# Nanobody substitutions against a cupin type-2 domain-containing protein

The target is a bacterial cupin type-2 domain-containing protein: MEIKVKNLQTALSAIDAYWSPAILASLNGQDVRIAKLKGEFPWHQHDNEDELFFVIKGHLFIDLEAETLDLKEGELVVIPRGTQHRPRSLEEVHILLFEPSGTLNTGNTTNEFTKKELKDLR

The starting nanobody, numbered sequentially rather than by an antibody scheme: EVQLVESGGGVVQPGGSLRLSCAASGFTFSSAFMAWYRQAAGIERELIASIFPSGLTYYVDSVKGRFTISRDNSENTMYLQMNSLRAEDTGLYYCARPGTAGDLKDYWGQGTLVTVSS

Predicted starting complex, target first:
Amino acid sequence: MEIKVKNLQTALSAIDAYWSPAILASLNGQDVRIAKLKGEFPWHQHDNEDELFFVIKGHLFIDLEAETLDLKEGELVVIPRGTQHRPRSLEEVHILLFEPSGTLNTGNTTNEFTKKELKDLR
Amino acid sequence: EVQLVESGGGVVQPGGSLRLSCAASGFTFSSAFMAWYRQAAGIERELIASIFPSGLTYYVDSVKGRFTISRDNSENTMYLQMNSLRAEDTGLYYCARPGTAGDLKDYWGQGTLVTVSS
């Protein structure tokens, strides 16, 4: 296996759709994924996966049942398994995700946002 | 094919009202993040209001309390109710469907002109 240095800006330039994560690296059964977001994602939860959101650039809101999280550039949060959440933004935001390999972006639901195959930038 | 068609622009005196409409087709409107932008002469387009699929709304400070964005998913139409219009509201108003899960491309209507003059 070749050891490769990854550049976030270069990887983000290959993203051609919102809400469409790409696999940047994999380690210990988990993926580092990147995505561009804009607008509102559906409410969902992951039955068996915790999910880390890190804001590379921009401003991300994550709605929870009881509150809305407000993440700015350089901030991160872990959304525990079983937690209903809805990411949204007013403008384009760039994020890094860290979660188990095979985690489905829409969680325990299937809808028009579901991405069963992710772009592989490894 | 995504299409956005604005209507409802016109000439109005300061303090007047206009209601803009944006008829949409070519995508699932009920799940779309939608927005109104405006462009004054010699200036880049600026976001003025957004509406999420959830019904949550956003307004820039200069239009808060005067403009109301809304949507009718059964008619695939977005609206902008503009009250208490001012000379600085003059411009070309664009309906936008920002990029989606399918691509990053924003889609724009042709624009409808709003002129506020005495």

All structures and outcomes here come from computed predictions, not from measurements of structure or affinity.

## 1. T28→L/S54→D

Binder T28 in CDR1 has no consistent target contact, while S54 in CDR2 hydrogen-bonds to target E40, partly through backbone. For binding to the target, T28→L/S54→D is predicted to be strongly detrimental. No reliable complex emerges. Repulsion between aspartate and E40 is a plausible cause, although neither substitution is tested alone.

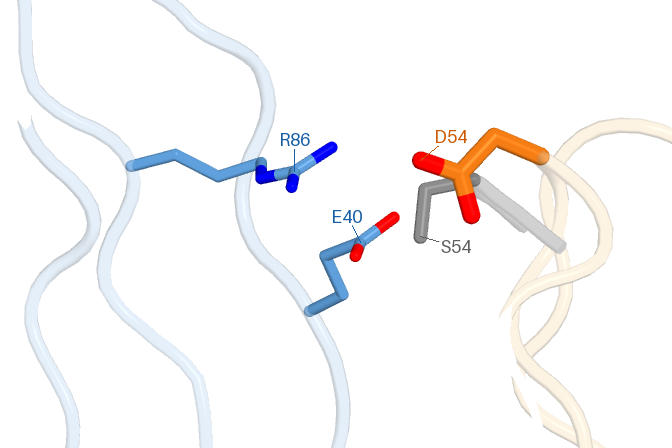
S54→D is overlaid on the baseline pose near target E40 and R86, with the old side chain gray, the new one orange and target residues blue. These views use one predicted model apiece and draw its polar contacts as dashes; the text follows the consensus of the predictions, so the two can differ.

## 2. L56→N/G102→M

Binder L56 in CDR2 rests against target R88, and G102 in CDR3 grazes target D16 and A17. The prediction for L56→N/G102→M is much poorer binding. The candidate's placement is uncertain. Asparagine may lose nonpolar contact along the arginine side chain, or methionine may crowd CDR3.

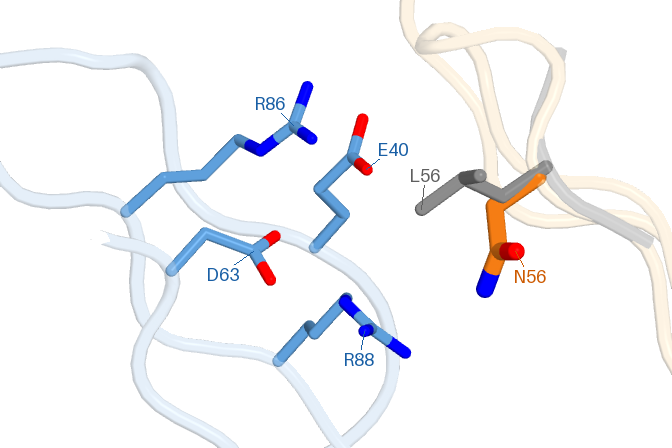
L56→N is overlaid on the baseline pose beside target E40, D63, R86 and R88.

## 3. F52→Y/A101→S

Binder F52 in CDR2 lies against target G39, E40, R88, S89 and L90. In CDR3, A101 lightly contacts target A17, Y18, W19, F113 and K115. Applied to this binder, F52→Y/A101→S is predicted to be highly detrimental to binding. No dependable pose results, possibly because the site around the ring cannot accommodate an added hydroxyl.

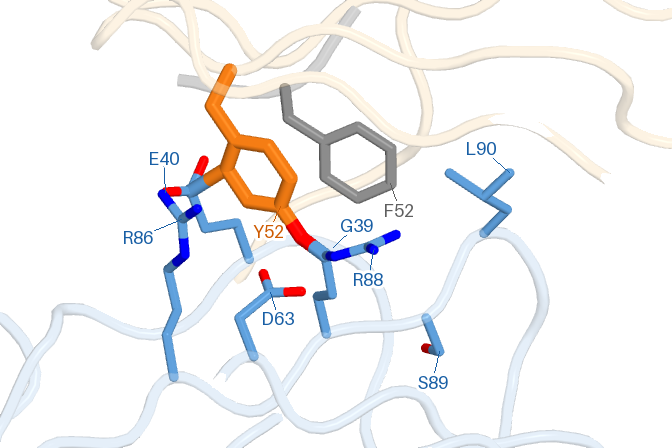
F52→Y is shown among target G39, E40, R88, S89 and L90.

## 4. F33→L/L56→T

Binder F33 in CDR1 contacts target K38, G39 and L90, while binder L56 meets target R88. For target binding, F33→L/L56→T is expected to be very unfavorable. The complex is poorly defined. Short, branched threonine may cover R88 less well, but the two effects cannot be separated.

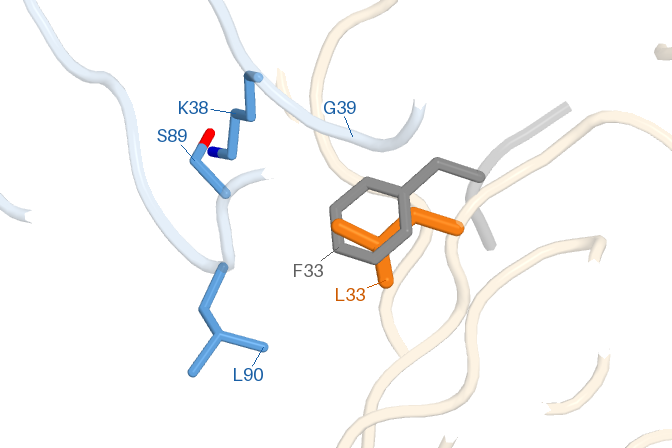
F33→L is shown beside target K38, G39, S89 and L90.

## 5. A101→F/D103→N

Binder A101 skims the target surface around W19 and F113, and nearby D103 brushes target D16, A17 and Y18. The computed result for A101→F/D103→N is far weaker binding. No convincing arrangement is found. Phenylalanine may be too bulky here, though asparagine could also contribute.

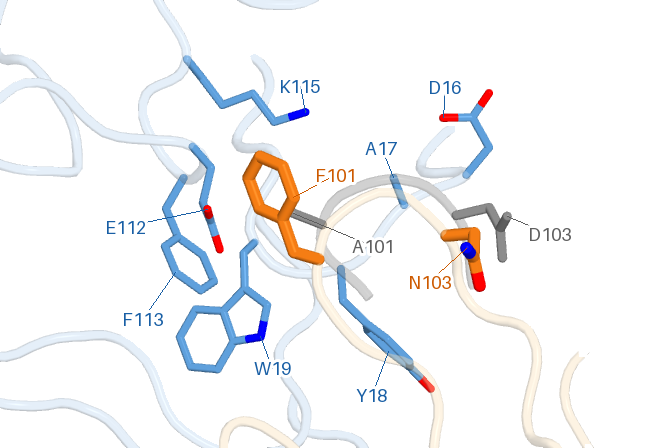
A101→F/D103→N is shown with target D16, A17, Y18, W19 and F113.

## 6. D103→T

In the starting design, still the baseline, binder D103 makes only marginal contact with target D16, A17 and Y18. Applied alone, D103→T is predicted to be beneficial for binding, and this candidate becomes the baseline. T103 forms a backbone-to-backbone hydrogen bond with target Y18. Because that bond does not use the side chain, the effect is probably indirect: removing a negative charge near target D16 may let the loop settle closer.

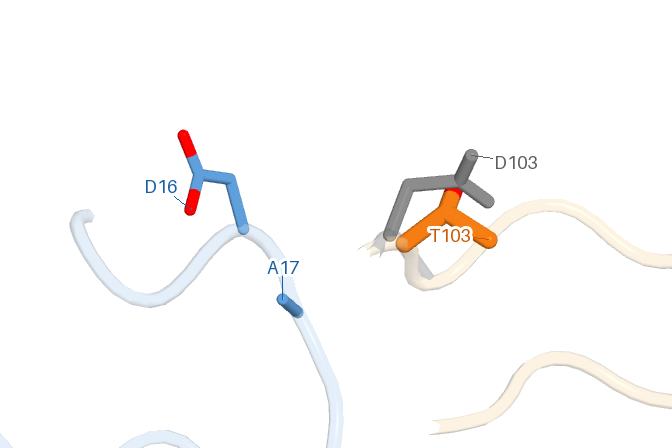
D103→T is shown next to target D16 and A17.

## 7. T100→I/L104→H

In the baseline's CDR3, T100 and L104 form main-chain hydrogen bonds with target Y18 and D16, respectively. L104 also nestles against target D16, A17, Y18 and K36. For binding to the target, T100→I/L104→H is modelled as severely detrimental. The candidate has no trustworthy pose. The more polar histidine may fit leucine's site poorly, or isoleucine may disturb the loop.

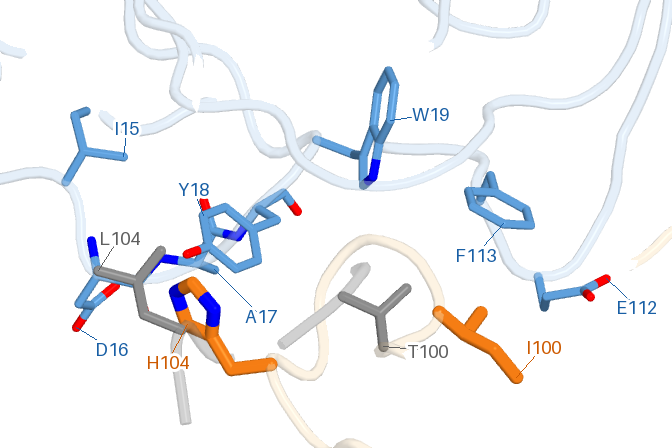
T100→I/L104→H is shown with target I15 through W19, E112 and F113.

## 8. A101→V/D106→E

Binder A101 now sits against target F113, while D106 in CDR3 only just reaches target K38. The prediction for A101→V/D106→E is improved binding, and both substitutions are carried forward. V101 retains the F113 contact, and E106 forms a salt bridge with K38. Glutamate's extra methylene probably brings its charge within range, and valine offers more nonpolar surface, but neither contribution is isolated.

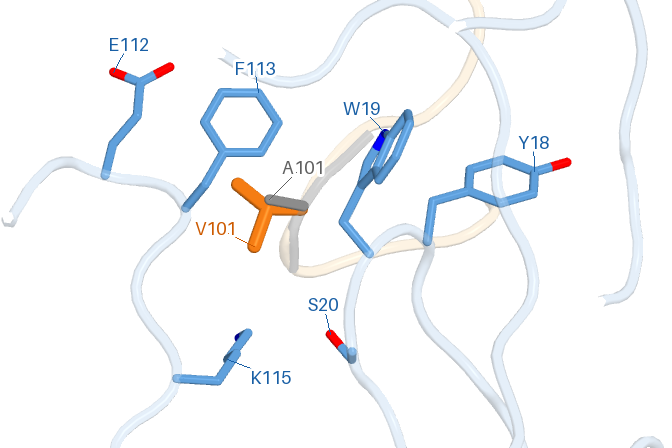
A101→V is shown near target Y18, W19, E112 and F113.

## 9. F33→A/T103→I

Binder F33 leans on target G39 and L90, and the backbone of binder T103 pairs with that of target Y18. Applied to the baseline, F33→A/T103→I is predicted to harm binding greatly. The binding mode becomes uncertain. Alanine may leave a gap, while isoleucine may shift the loop away from Y18.

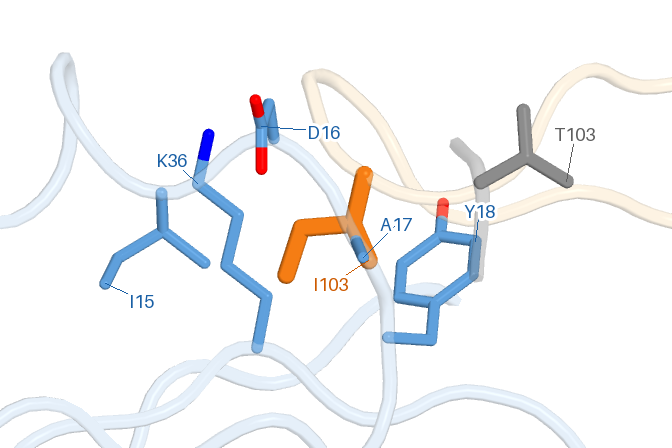
T103→I is overlaid on the baseline pose near target D16, A17, Y18 and K36.

## 10. F52→S/P53→L

Binder F52 spans target G39, E40 and R88 through L90, and its CDR2 neighbor P53 touches target E40. For target binding, F52→S/P53→L is predicted to be strongly detrimental. No reliable interface remains, plausibly because the loop loses both a broad ring and proline's rigidity.

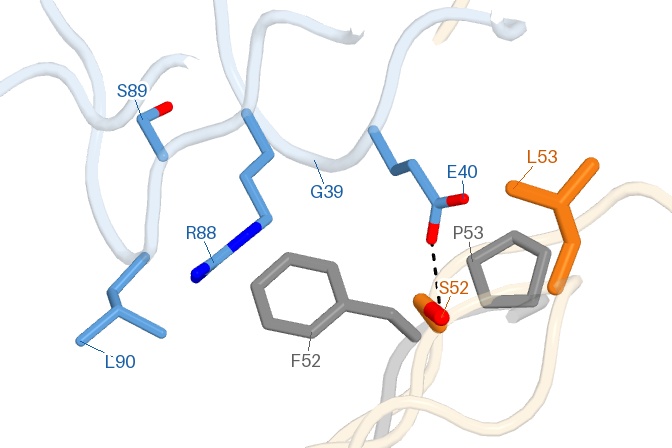
F52→S/P53→L is shown with target G39, E40, R88, S89 and L90.

## 11. F52→S

This candidate keeps binder P53 and replaces only the ring lying across target G39, E40 and R88 through L90. The computed outcome for F52→S is much poorer binding. The nanobody cannot be placed with confidence. This substitution alone is enough for the loss, probably because serine cannot fill the vacated space.

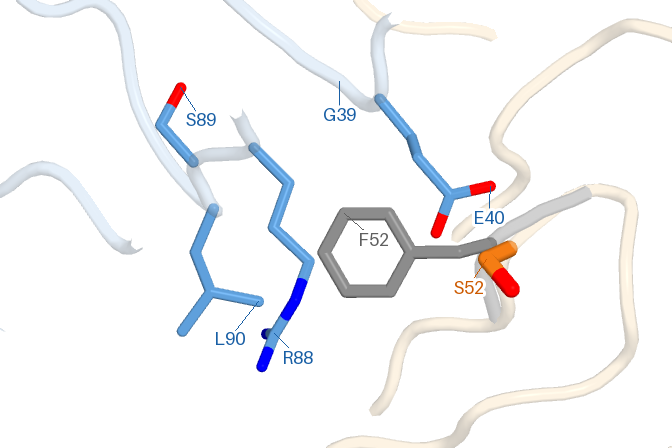
F52→S is overlaid on the baseline pose among target G39, E40 and R88 through L90.

## 12. L56→A/T103→F

Binder L56 lies along target R88, and binder T103 shares a backbone hydrogen bond with target Y18. Applied to this binder, L56→A/T103→F is expected to be highly detrimental to binding. The pose is unresolved. Alanine may be too short to cover R88, and phenylalanine may obstruct the backbone pairing.

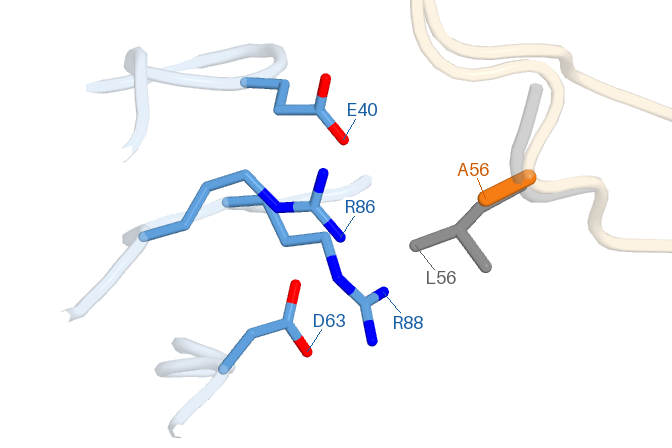
L56→A is overlaid on the baseline pose near target E40, D63, R86 and R88.

## 13. F52→D

The substitution again concerns binder F52, whose target contacts include both E40 and R88. For binding to the target, F52→D is computed to be very unfavorable. No credible complex results. As with serine, lost nonpolar surface is the likely cause, and repulsion from E40 may offset any attraction to R88.

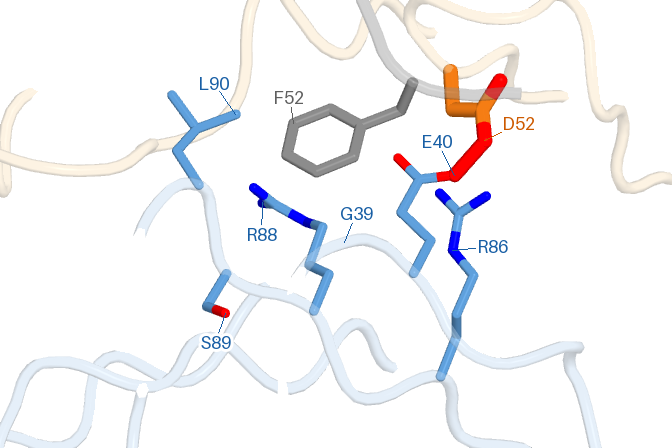
F52→D is shown with target G39, E40, R86, R88 and L90.

## 14. L56→M/Y58→L

In the binder's CDR2, L56 contacts target R88 and Y58 covers target L90. The prediction for L56→M/Y58→L is far weaker binding. The new contacts cannot be assigned reliably. Both replacements are hydrophobic, which suggests that shape matters at one or both positions.

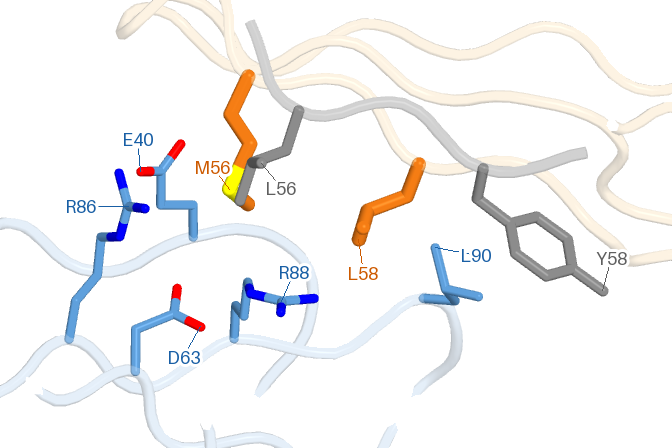
L56→M/Y58→L is shown beside target D63, R86, R88 and L90.

## 15. F33→L/P98→L

Binder F33 rests on target G39 and L90, and P98 in CDR3 abuts target K38. Applied to the baseline, F33→L/P98→L is predicted to be strongly beneficial for binding, and both substitutions are retained. L33 contacts K38 as well as G39 and L90, whereas L98 only grazes K38. Elsewhere, binder T28 gains a hydrogen bond and packing with target E112, and binder S31 meets target F113.

These gains suggest that the loops settle differently, though neither substitution can take sole credit. Leucine is evidently acceptable at position 33 here, so the loss in candidate 4 may reflect L56→T or the different background.

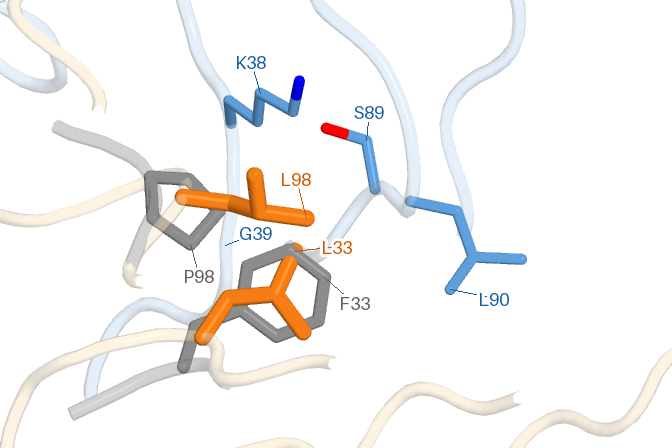
F33→L/P98→L is shown with target K38, G39, S89 and L90.

## 16. S50→D

Binder S50 in CDR2 makes glancing contact with target L90. For target binding, S50→D is predicted to be severely detrimental. No well-defined pose emerges. Burying a carboxylate beside leucine probably costs hydration without supplying a compensating partner.

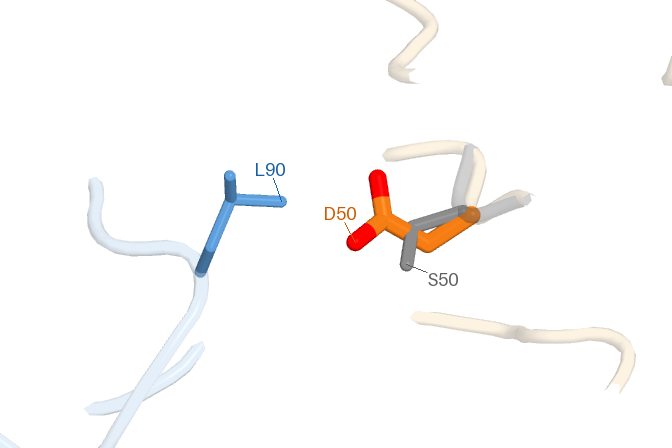
S50→D is overlaid on the baseline pose next to target L90.

## 17. G102→L/T103→F

Binder G102 brushes target A17 and Y18, while binder T103 bonds to the Y18 backbone. The modelled result for G102→L/T103→F is much poorer binding. The complex is uncertain. Added bulk, or the loss of glycine's flexibility, may prevent the close approach that backbone pairing requires.

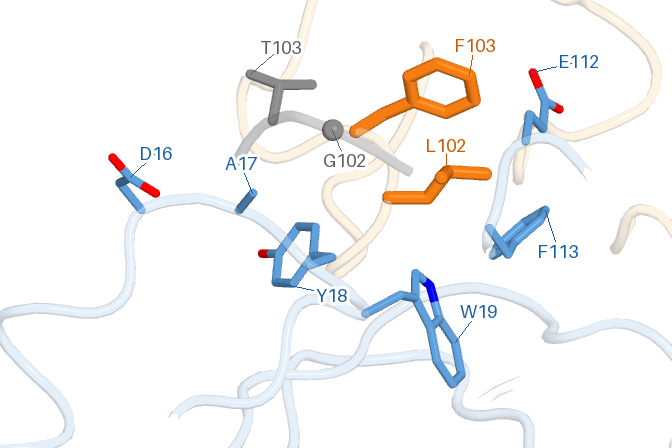
G102→L/T103→F is shown near target D16 through W19, E112 and F113.

## Final design and target preferences

Candidate 15 ranks highest, with predicted binding far better than that of the starting design. It carries F33→L/P98→L/A101→V/D103→T/D106→E, and its interface is modelled with confidence.

Final sequence: EVQLVESGGGVVQPGGSLRLSCAASGFTFSSALMAWYRQAAGIERELIASIFPSGLTYYVDSVKGRFTISRDNSENTMYLQMNSLRAEDTGLYYCARLGTVGTLKEYWGQGTLVTVSS

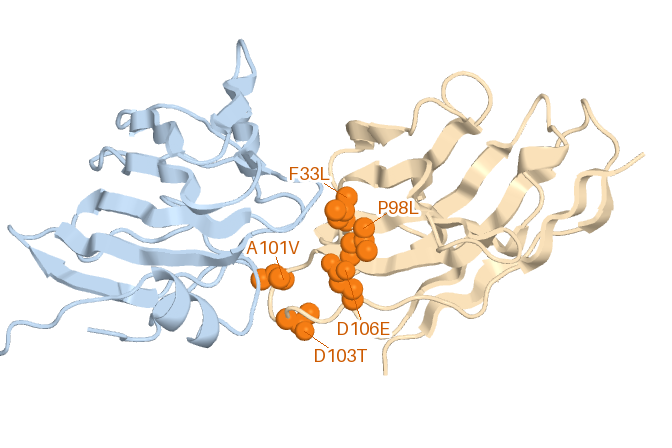
The final complex is shown with the target pale blue, the binder pale orange and side chains that differ from the start as orange spheres.

The predictions favor a closely fitted CDR2, with phenylalanine at 52 across target G39, E40 and R88 through L90, leucine at 56 against R88, and tyrosine at 58 over L90. Binder P53 and the small hydrogen-bond donor S54 engage target E40. Leucines at binder 33 and 98 are favored as a pair, in a complex where polar T28 and S31 of CDR1 hydrogen-bond to target E112.

In CDR3, they favor a modest hydrophobic side chain at 101 against target F113, threonine at 103 with its backbone paired to target Y18, leucine at 104 against target D16 through Y18 and K36, and glutamate at 106 reaching target K38.

They disfavor serine or aspartate at binder 52 and aspartate at 50. With less certainty, because the evidence comes from paired substitutions, they also disfavor an acid at 54, replacement of L56 or L104, and bulky side chains at 101 through 103.